# Tuning a nanobody against a bacterial M13-type metalloendopeptidase

The surface this nanobody covers on its target, a bacterial M13-type metalloendopeptidase, is built from helices bearing aliphatic and aromatic side chains, bordered by loops with several charged residues. All structures and binding effects described here come from computation, not experiment.

Target sequence, possibly one domain of the enzyme: MDTGGSRHFQASGAALAEQFSAYKPFPDAAIDGKLTLSENIADLAGLAVTYDAWRASLGGAPAPVQDGLSGDQQFFLAYAQTSQIKVRDQALRGRLASDGHAPAHWRVWTVRNVDAWYSAFDVTPNDPLFLAPSARVRVW

Starting nanobody: QVQLQESGGGLVQPGGSLRLSCAASGDISWFLMMGWYRQSPGKQRELVATILGGVPTNRVYSVKGRFTISRENAKNAWYLQMNSLKPEDTGVYYCHAYLSLYESSWGQGTQVTVSS

A model of the two together, with the target as the first chain:
Amino acid sequence: MDTGGSRHFQASGAALAEQFSAYKPFPDAAIDGKLTLSENIADLAGLAVTYDAWRASLGGAPAPVQDGLSGDQQFFLAYAQTSQIKVRDQALRGRLASDGHAPAHWRVWTVRNVDAWYSAFDVTPNDPLFLAPSARVRVW
Amino acid sequence: QVQLQESGGGLVQPGGSLRLSCAASGDISWFLMMGWYRQSPGKQRELVATILGGVPTNRVYSVKGRFTISRENAKNAWYLQMNSLKPEDTGVYYCHAYLSLYESSWGQGTQVTVSS
């Protein structure tokens, strides 16, 4: 077992749990970052792998522009669509305590750990969503 | 069907500022993407700034230096703060949103004119 890799994975997991524990679907209720951690790790790893695979599939060619959106912007638009589900407030409150998945609406925040999002949307240190590169979680 | 309405355009001198607003008839906390486009005379419409939706924040700052996009979910509105305006910023400014991958909406446009 690679103890350096295990420490990195455990530290990355703790950082990601802390990020999600700060997100509040309601003023009085936050996401349980520990309860949702394994699914949030899967989301982050899946997003990174899918982005890399999509870029590789282009073979260096630019993606078609749509409504002025770059290929990377279109990629993140599609990601946001797959993560959105409307849920009644009462059902959402019940899910926060027991569901191993973060609410779909907040799973979009996974992009804060993905360097491509920053360049696609010109995200800078002045933006409230900015994470310094050292704070962006890399689970691999 | 969501309707978008821009406001805040007008005539301003070089170096001045304007704040454009886009009011939406629907709940913008569910929009996938919100943005601003402009069309200068004789040119194609171009993206000015955009933000990915689904994030529970009321303000996002842009790297463009002079223009900042932000939103207020509680008011169902997003904004373009334009500072240090130059004559080349003259044009019709449109707000736009993706409601889903297959459904988007445009505003009617608001004129911005920068001249001395």

Numbering runs sequentially along each chain, not by an antibody scheme. In the starting model, the binder's CDR1 lies against target Leu77, Ala80 and His105, CDR2 reaches target Trp109 and Phe121, and CDR3 hydrogen-bonds to target Asp67 and Gln81. Each candidate mutates the reference, the best binder so far, and is compared with it.

## 1. Ser29Glu/Gly54Gln

Ser29 in CDR1 only brushes target His105, while Gly54 in CDR2 grazes target Gln84, His105 and Trp109. The pair of mutations is predicted to be beneficial and becomes the reference.

Glu29 now rests on His105. Gln54 packs against His105 and target Val108, and makes a backbone hydrogen bond to Trp109. Binder Asp27 also gains a salt bridge with target Lys86. Longer side chains probably fill unused space, though neither mutation can be credited alone.

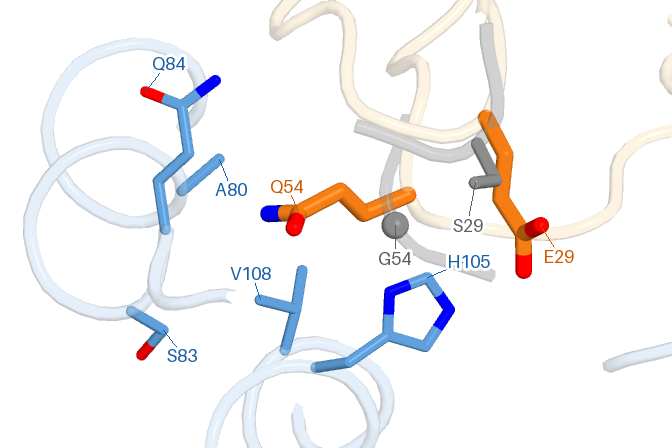
Gly54Gln and Ser29Glu near target Gln84, His105 and Val108, with old side chains in gray, new ones in orange and target residues in blue. Dashes in these pictures mark polar contacts in a single prediction; the text goes by what most predictions agree on, which may be fewer bonds.

## 2. Thr57Phe

Thr57 in CDR2 sits at the fringe of target Trp117, Asp127 and Pro128. Phenylalanine here is predicted to be strongly deleterious, and no reliable pose emerges. The ring may need more room than this site offers.

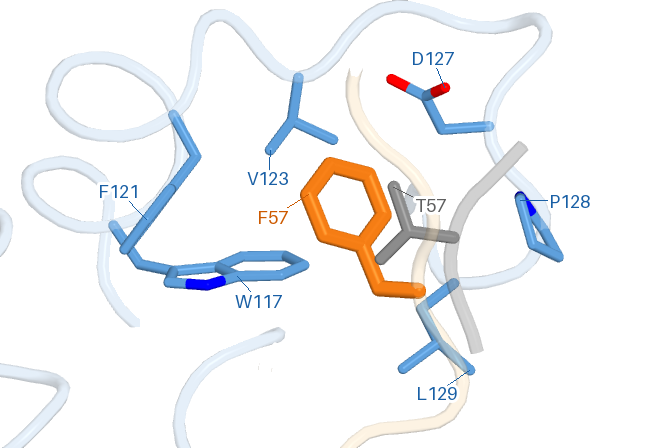
Thr57Phe with target Trp117, Phe121, Asp127 and Pro128.

## 3. Leu32Ile/Thr57Tyr/Ser100Thr

Leu32 in CDR1 lies against target Leu77, Ala80, Gln81 and Gln84. Thr57 has only its glancing contacts, and Ser100 in CDR3 skims Gln81 and Gln84. The predicted effect is strongly deleterious, leaving the binder without a dependable placement. A second aromatic at position 57 is a plausible culprit, but the other mutations may contribute.

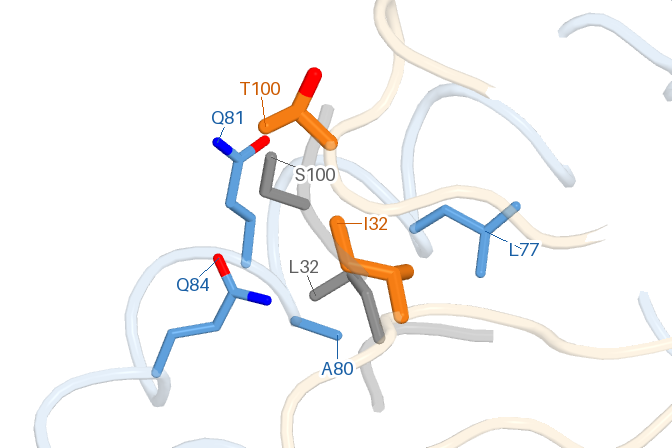
Leu32Ile and Ser100Thr beside target Leu77, Ala80, Gln81 and Gln84.

## 4. Gln54Trp/Pro56Tyr/Leu99Phe

Gln54 contacts target His105, Val108 and Trp109, and its CDR2 neighbor Pro56 rests on target Trp109, Pro128 and Leu129. Leu99 in CDR3 makes a backbone hydrogen bond to target Gln84. Together the mutations are predicted to be beneficial, and all three carry forward.

Trp54 keeps the backbone bond to Trp109 and spreads across target Phe76, Leu77, Ala80, Val108 and Val111. Tyr56 retains Trp109 and Pro128, while Phe99 has no consistent partner. Burying an indole among hydrophobic residues may outweigh the loss of the Asp27 salt bridge and backbone bonds to Gln84, although its effect is not isolated.

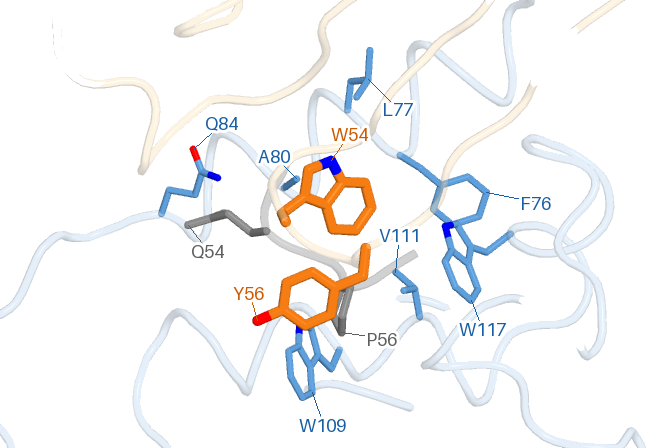
Gln54Trp and Pro56Tyr among target Phe76, Leu77, Ala80, Trp109 and Val111.

## 5. Arg59Leu

Arg59 in CDR2 hydrogen-bonds to the backbone of target Phe121 and Asp122, leans on Asp122 and forms a salt bridge with target Asp127. Leucine is predicted to be strongly deleterious, with no credible complex, so the reference stands. A hydrophobic side chain may be poorly suited to these polar surroundings.

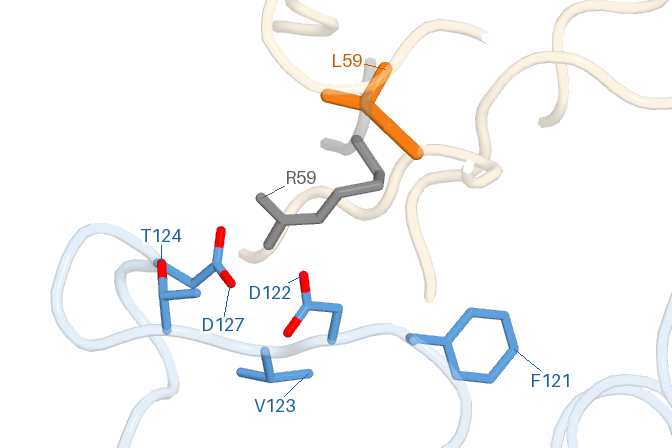
Arg59Leu near target Phe121, Asp122 and Asp127.

## 6. Phe31Thr/Leu32Tyr/Arg59Tyr

Phe31 in CDR1 has no lasting target contact, Leu32 rests on target Ala80 and Gln81, and Arg59 holds its polar network. This combination is predicted to be strongly deleterious, and its pose is uncertain. Tyrosine could crowd either interface site, or Phe31 could matter for the loop's shape; the causes cannot be separated.

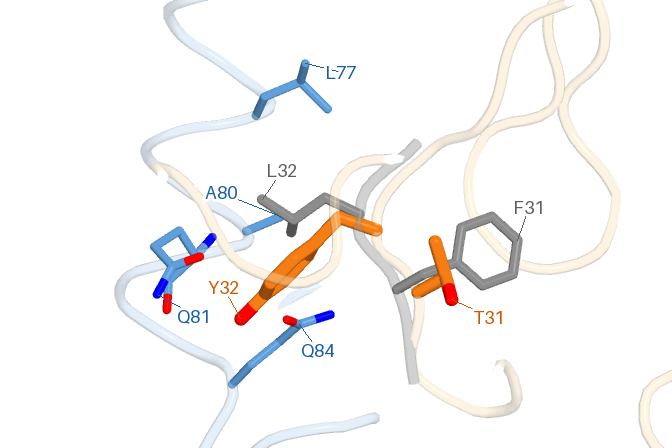
Leu32Tyr and Phe31Thr, laid onto the earlier design's pose, with target Leu77, Ala80, Gln81 and Gln84.

## 7. Leu32Asn

Here the leucine against target Ala80 and Gln81 is changed by itself. The prediction is strongly deleterious, and Leu32 stays.

Asn32 makes only faint contact with target Leu77, Ala80 and Gln84, and binder Trp54 loses its packing on target Phe76 and Leu77. Asparagine is close to leucine in size but polar, which suggests that this helix face needs a nonpolar partner.

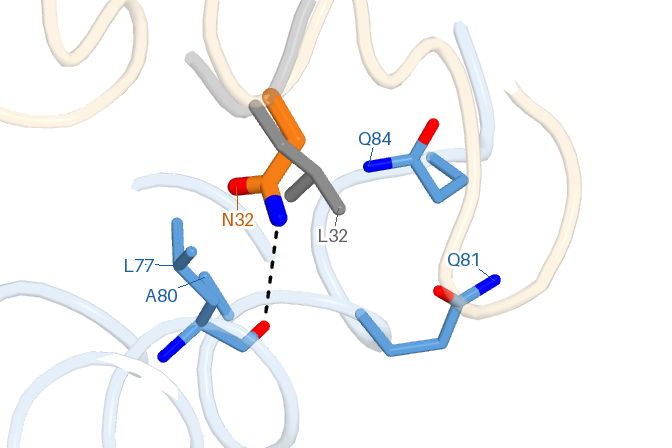
Leu32Asn facing target Leu77, Ala80, Gln81 and Gln84.

## 8. Trp54Gly/Val55Ile/Tyr98Trp

Trp54 occupies its hydrophobic patch, and Val55 beside it touches target Trp117 and Leu129. In CDR3, Tyr98 hydrogen-bonds to target Asp67 and lies on target Leu69. Changing all three is predicted to be strongly deleterious and gives no trustworthy pose. Removing the indole probably costs considerable packing, though the starting binder docks with glycine there and the other mutations may share the blame.

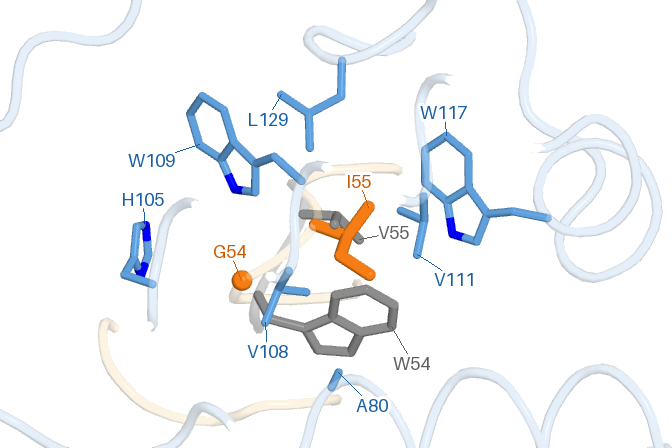
Trp54Gly and Val55Ile with target Ala80, Val108, Val111, Trp117 and Leu129.

## 9. Tyr56Thr

Tyr56 lies against target Trp109 and Pro128. Threonine is predicted to be deleterious and is not kept. It holds on to Pro128 but loses Trp109. Both proline and tyrosine touch that tryptophan, so a ring may present a better packing surface here.

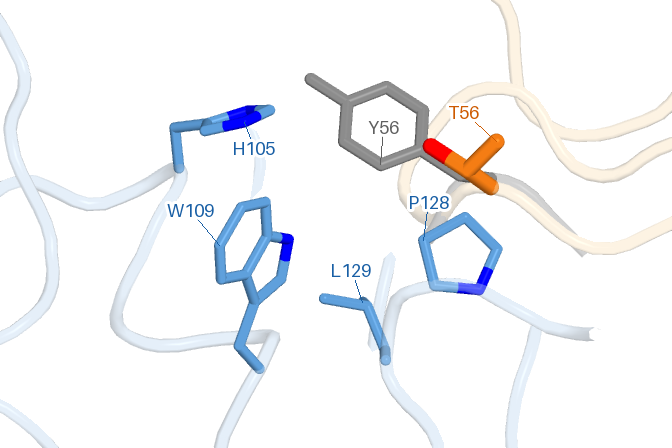
Tyr56Thr near target His105, Trp109, Pro128 and Leu129.

## 10. Trp30Arg

Trp30 in CDR1 leans on target Lys86. With arginine, the predicted effect is deleterious, so the reference is unchanged.

Arg30 still touches Lys86 but brings two positive charges together. That repulsion may explain the result, along with binder Trp54 losing target Leu77, even though binder Met33 and Tyr98 each gain packing.

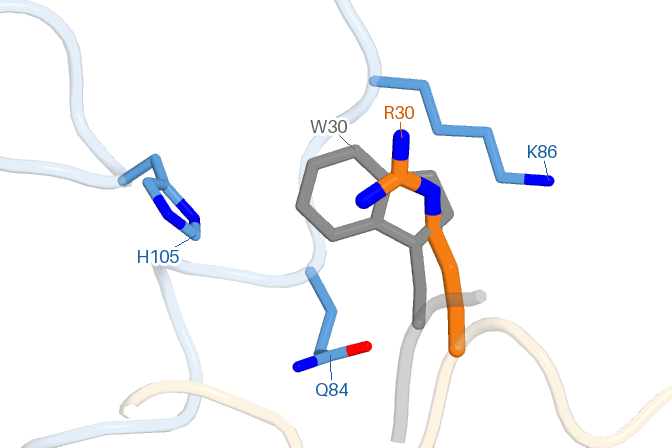
Trp30Arg beside target Gln84, Lys86 and His105.

## 11. Arg59Asp

Arg59 engages the backbone of target Phe121 and Asp122 and pairs with target Asp127. Reversing its charge is predicted to be beneficial, making this candidate the new reference.

Asp59 has no steady contact with the target. Elsewhere, binder Leu32 regains target Leu77, and binder Leu52 and Trp54 pick up target Trp117. Some contacts disappear, including binder Tyr37's hydrogen bond to target Asp67.

The contacts do not clearly explain the gain. A short, charged side chain may stay comfortably in water while the binder settles differently, which would be less favorable for leucine or tyrosine. Arginine's salt bridge is evidently dispensable in the model.

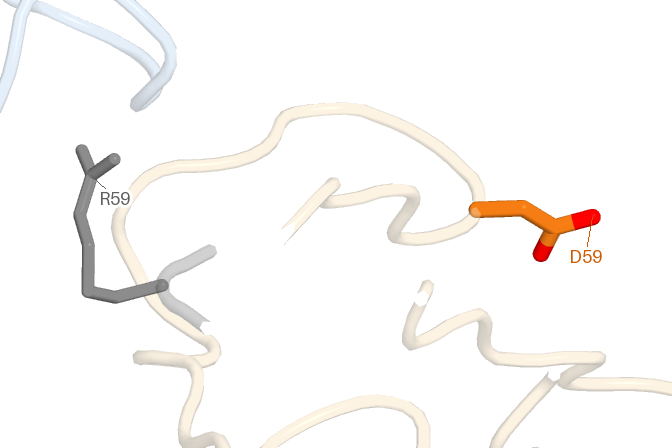
Arg59Asp, with the old binder laid onto the new pose and no target residue close enough to be drawn.

## 12. Leu32Ile/Ser100Gly/Ser104Pro

Leu32 now covers target Leu77, Ala80 and Gln81. In CDR3, Ser100 grazes Gln81 and Ser104 grazes target Asp67. The set is predicted to be strongly deleterious, with no convincing docked arrangement. Isoleucine may fit the helix poorly, or glycine and proline may reshape CDR3.

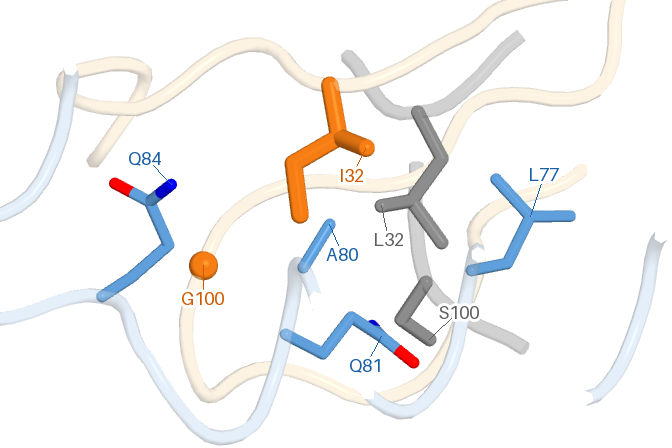
Leu32Ile and Ser100Gly with target Leu77, Ala80, Gln81 and Gln84.

## 13. Leu52Tyr

Leu52 in CDR2 nestles against target Trp117 and Phe121. Tyrosine is predicted to be strongly deleterious, and the binder cannot be placed reliably. The space beside these aromatic rings may be closely matched to leucine's shape.

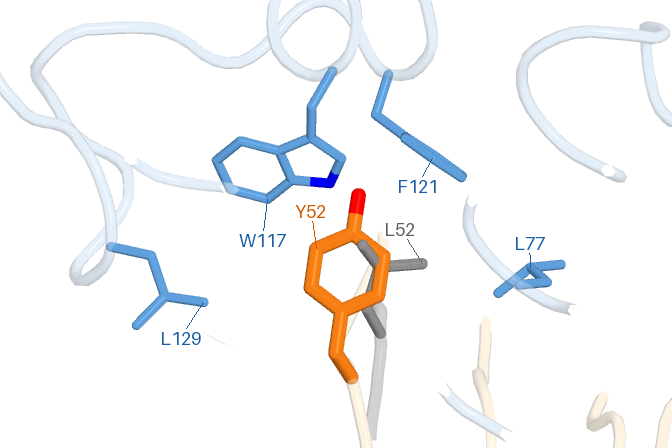
Leu52Tyr among target Leu77, Trp117, Phe121 and Leu129.

## 14. Leu52Ile

The same leucine, against target Trp117 and Phe121, is exchanged for its isomer. This too is predicted to be strongly deleterious, again without a secure pose. Size and hydrophobicity are preserved, so branching closer to the backbone probably disturbs the fit or the loop itself.

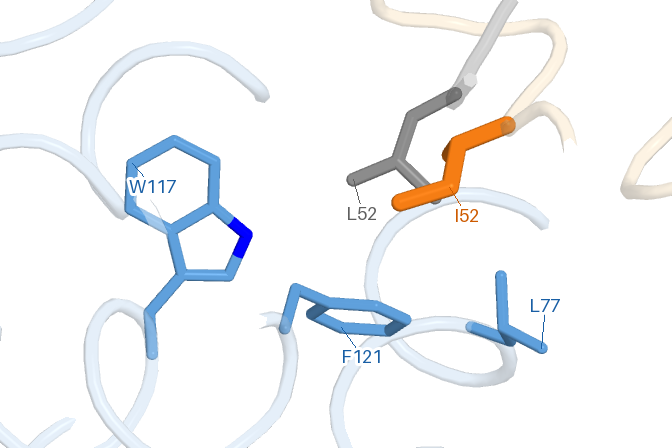
Leu52Ile next to target Leu77, Trp117 and Phe121.

## 15. Trp30Arg/Tyr98Trp

In the current reference, Trp30 packs against and hydrogen-bonds to target Gln84. Tyr98 bonds to both the side chain and backbone of target Asp67 and rests on target Leu69. The double mutation is predicted to be strongly deleterious and is dropped.

Arg30 lies against target Lys86 instead of Gln84. Trp98 keeps Leu69 but makes neither bond to Asp67. The larger penalty than for Trp30Arg alone hints that the tyrosine hydroxyl matters, although the reference has changed in between.

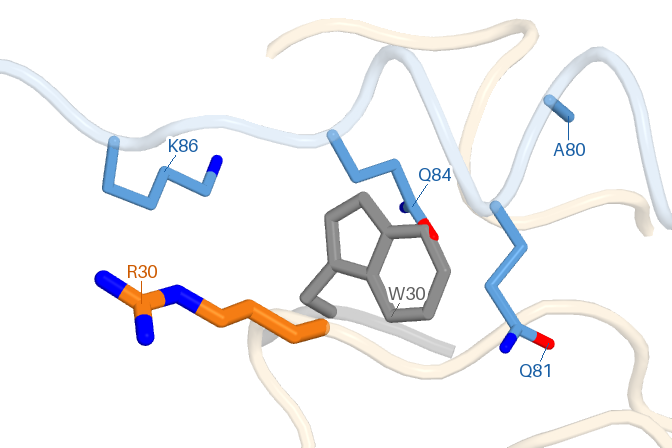
Trp30Arg near target Gln81, Gln84 and Lys86.

## 16. Val55Ile

Val55 now sits on target Pro128 and Leu129. One extra carbon is predicted to be deleterious, so valine remains.

Ile55 keeps Leu129 and trades Pro128 for target Trp117. Binder Trp54 loses Trp117, and binder Thr57 loses target Trp106. The larger side chain seems to gain its contact at its neighbors' expense.

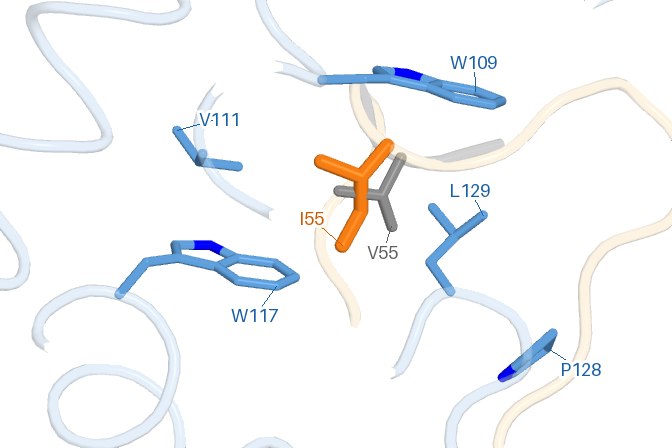
Val55Ile with target Trp109, Trp117, Pro128 and Leu129.

## 17. Glu29Asp/Ser104Asp

Glu29 forms a salt bridge with target Lys86, while Ser104 lightly touches target Asp67. The two aspartates are predicted to be deleterious and are not adopted.

Asp29 preserves the salt bridge, but Asp104 puts a negative charge near Asp67, and binder Tyr98 loses its bond to that residue's backbone. Despite new contacts around CDR2, repulsion is the likelier explanation, though neither mutation is tested alone.

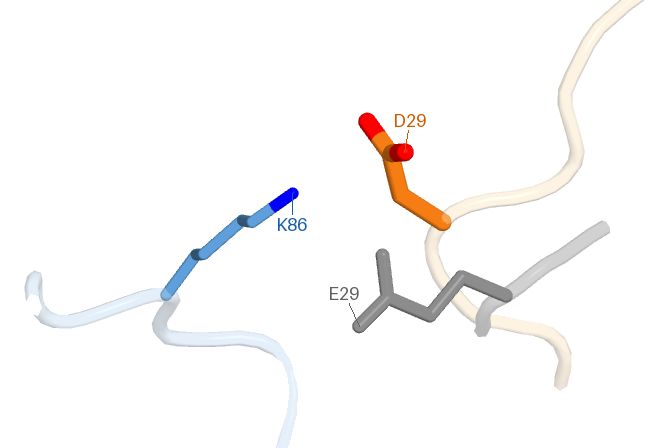
Glu29Asp beside target Lys86.

## The final design

Candidate 11 is the best overall, carrying Ser29Glu/Gly54Trp/Pro56Tyr/Arg59Asp/Leu99Phe relative to the start. Its predicted binding is far better than the starting nanobody's, and its interface is modelled with confidence.

Final sequence: QVQLQESGGGLVQPGGSLRLSCAASGDIEWFLMMGWYRQSPGKQRELVATILGWVYTNDVYSVKGRFTISRENAKNAWYLQMNSLKPEDTGVYYCHAYFSLYESSWGQGTQVTVSS

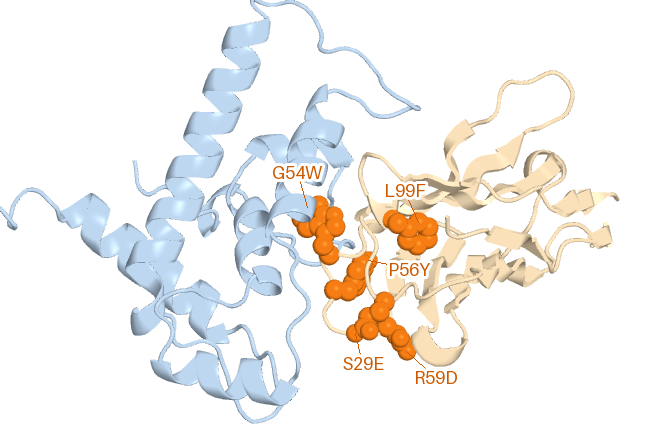
The whole final complex, with the target in pale blue, the binder in pale orange and side chains that differ from the start as orange spheres.

## What this target wants

The predictions favor a closely fitted hydrophobic center. Binder Trp54 spans target Leu77, Ala80, Val108, Val111 and Trp117, while Leu32, Met33 and Leu101 also cover Leu77. Binder position 52 prefers leucine against target Trp117 and Phe121. Along the target's Pro128 loop, valine is favored over isoleucine at binder position 55, and tyrosine over threonine at 56.

Around that center, the preferred model uses specific polar pairings: binder Glu29 with target Lys86, binder Trp30 with target Gln84, binder Tyr98 with target Asp67, and binder Lys64 with target Asp127. Position 59 does best with aspartate, which needs no direct partner.

The predictions argue against aromatics at binder position 57, a polar residue at 32, leucine at 59, and probably like charges beside target Lys86 or Asp67. Even conservative hydrophobic swaps can be costly here, so shape appears to matter as much as hydrophobicity.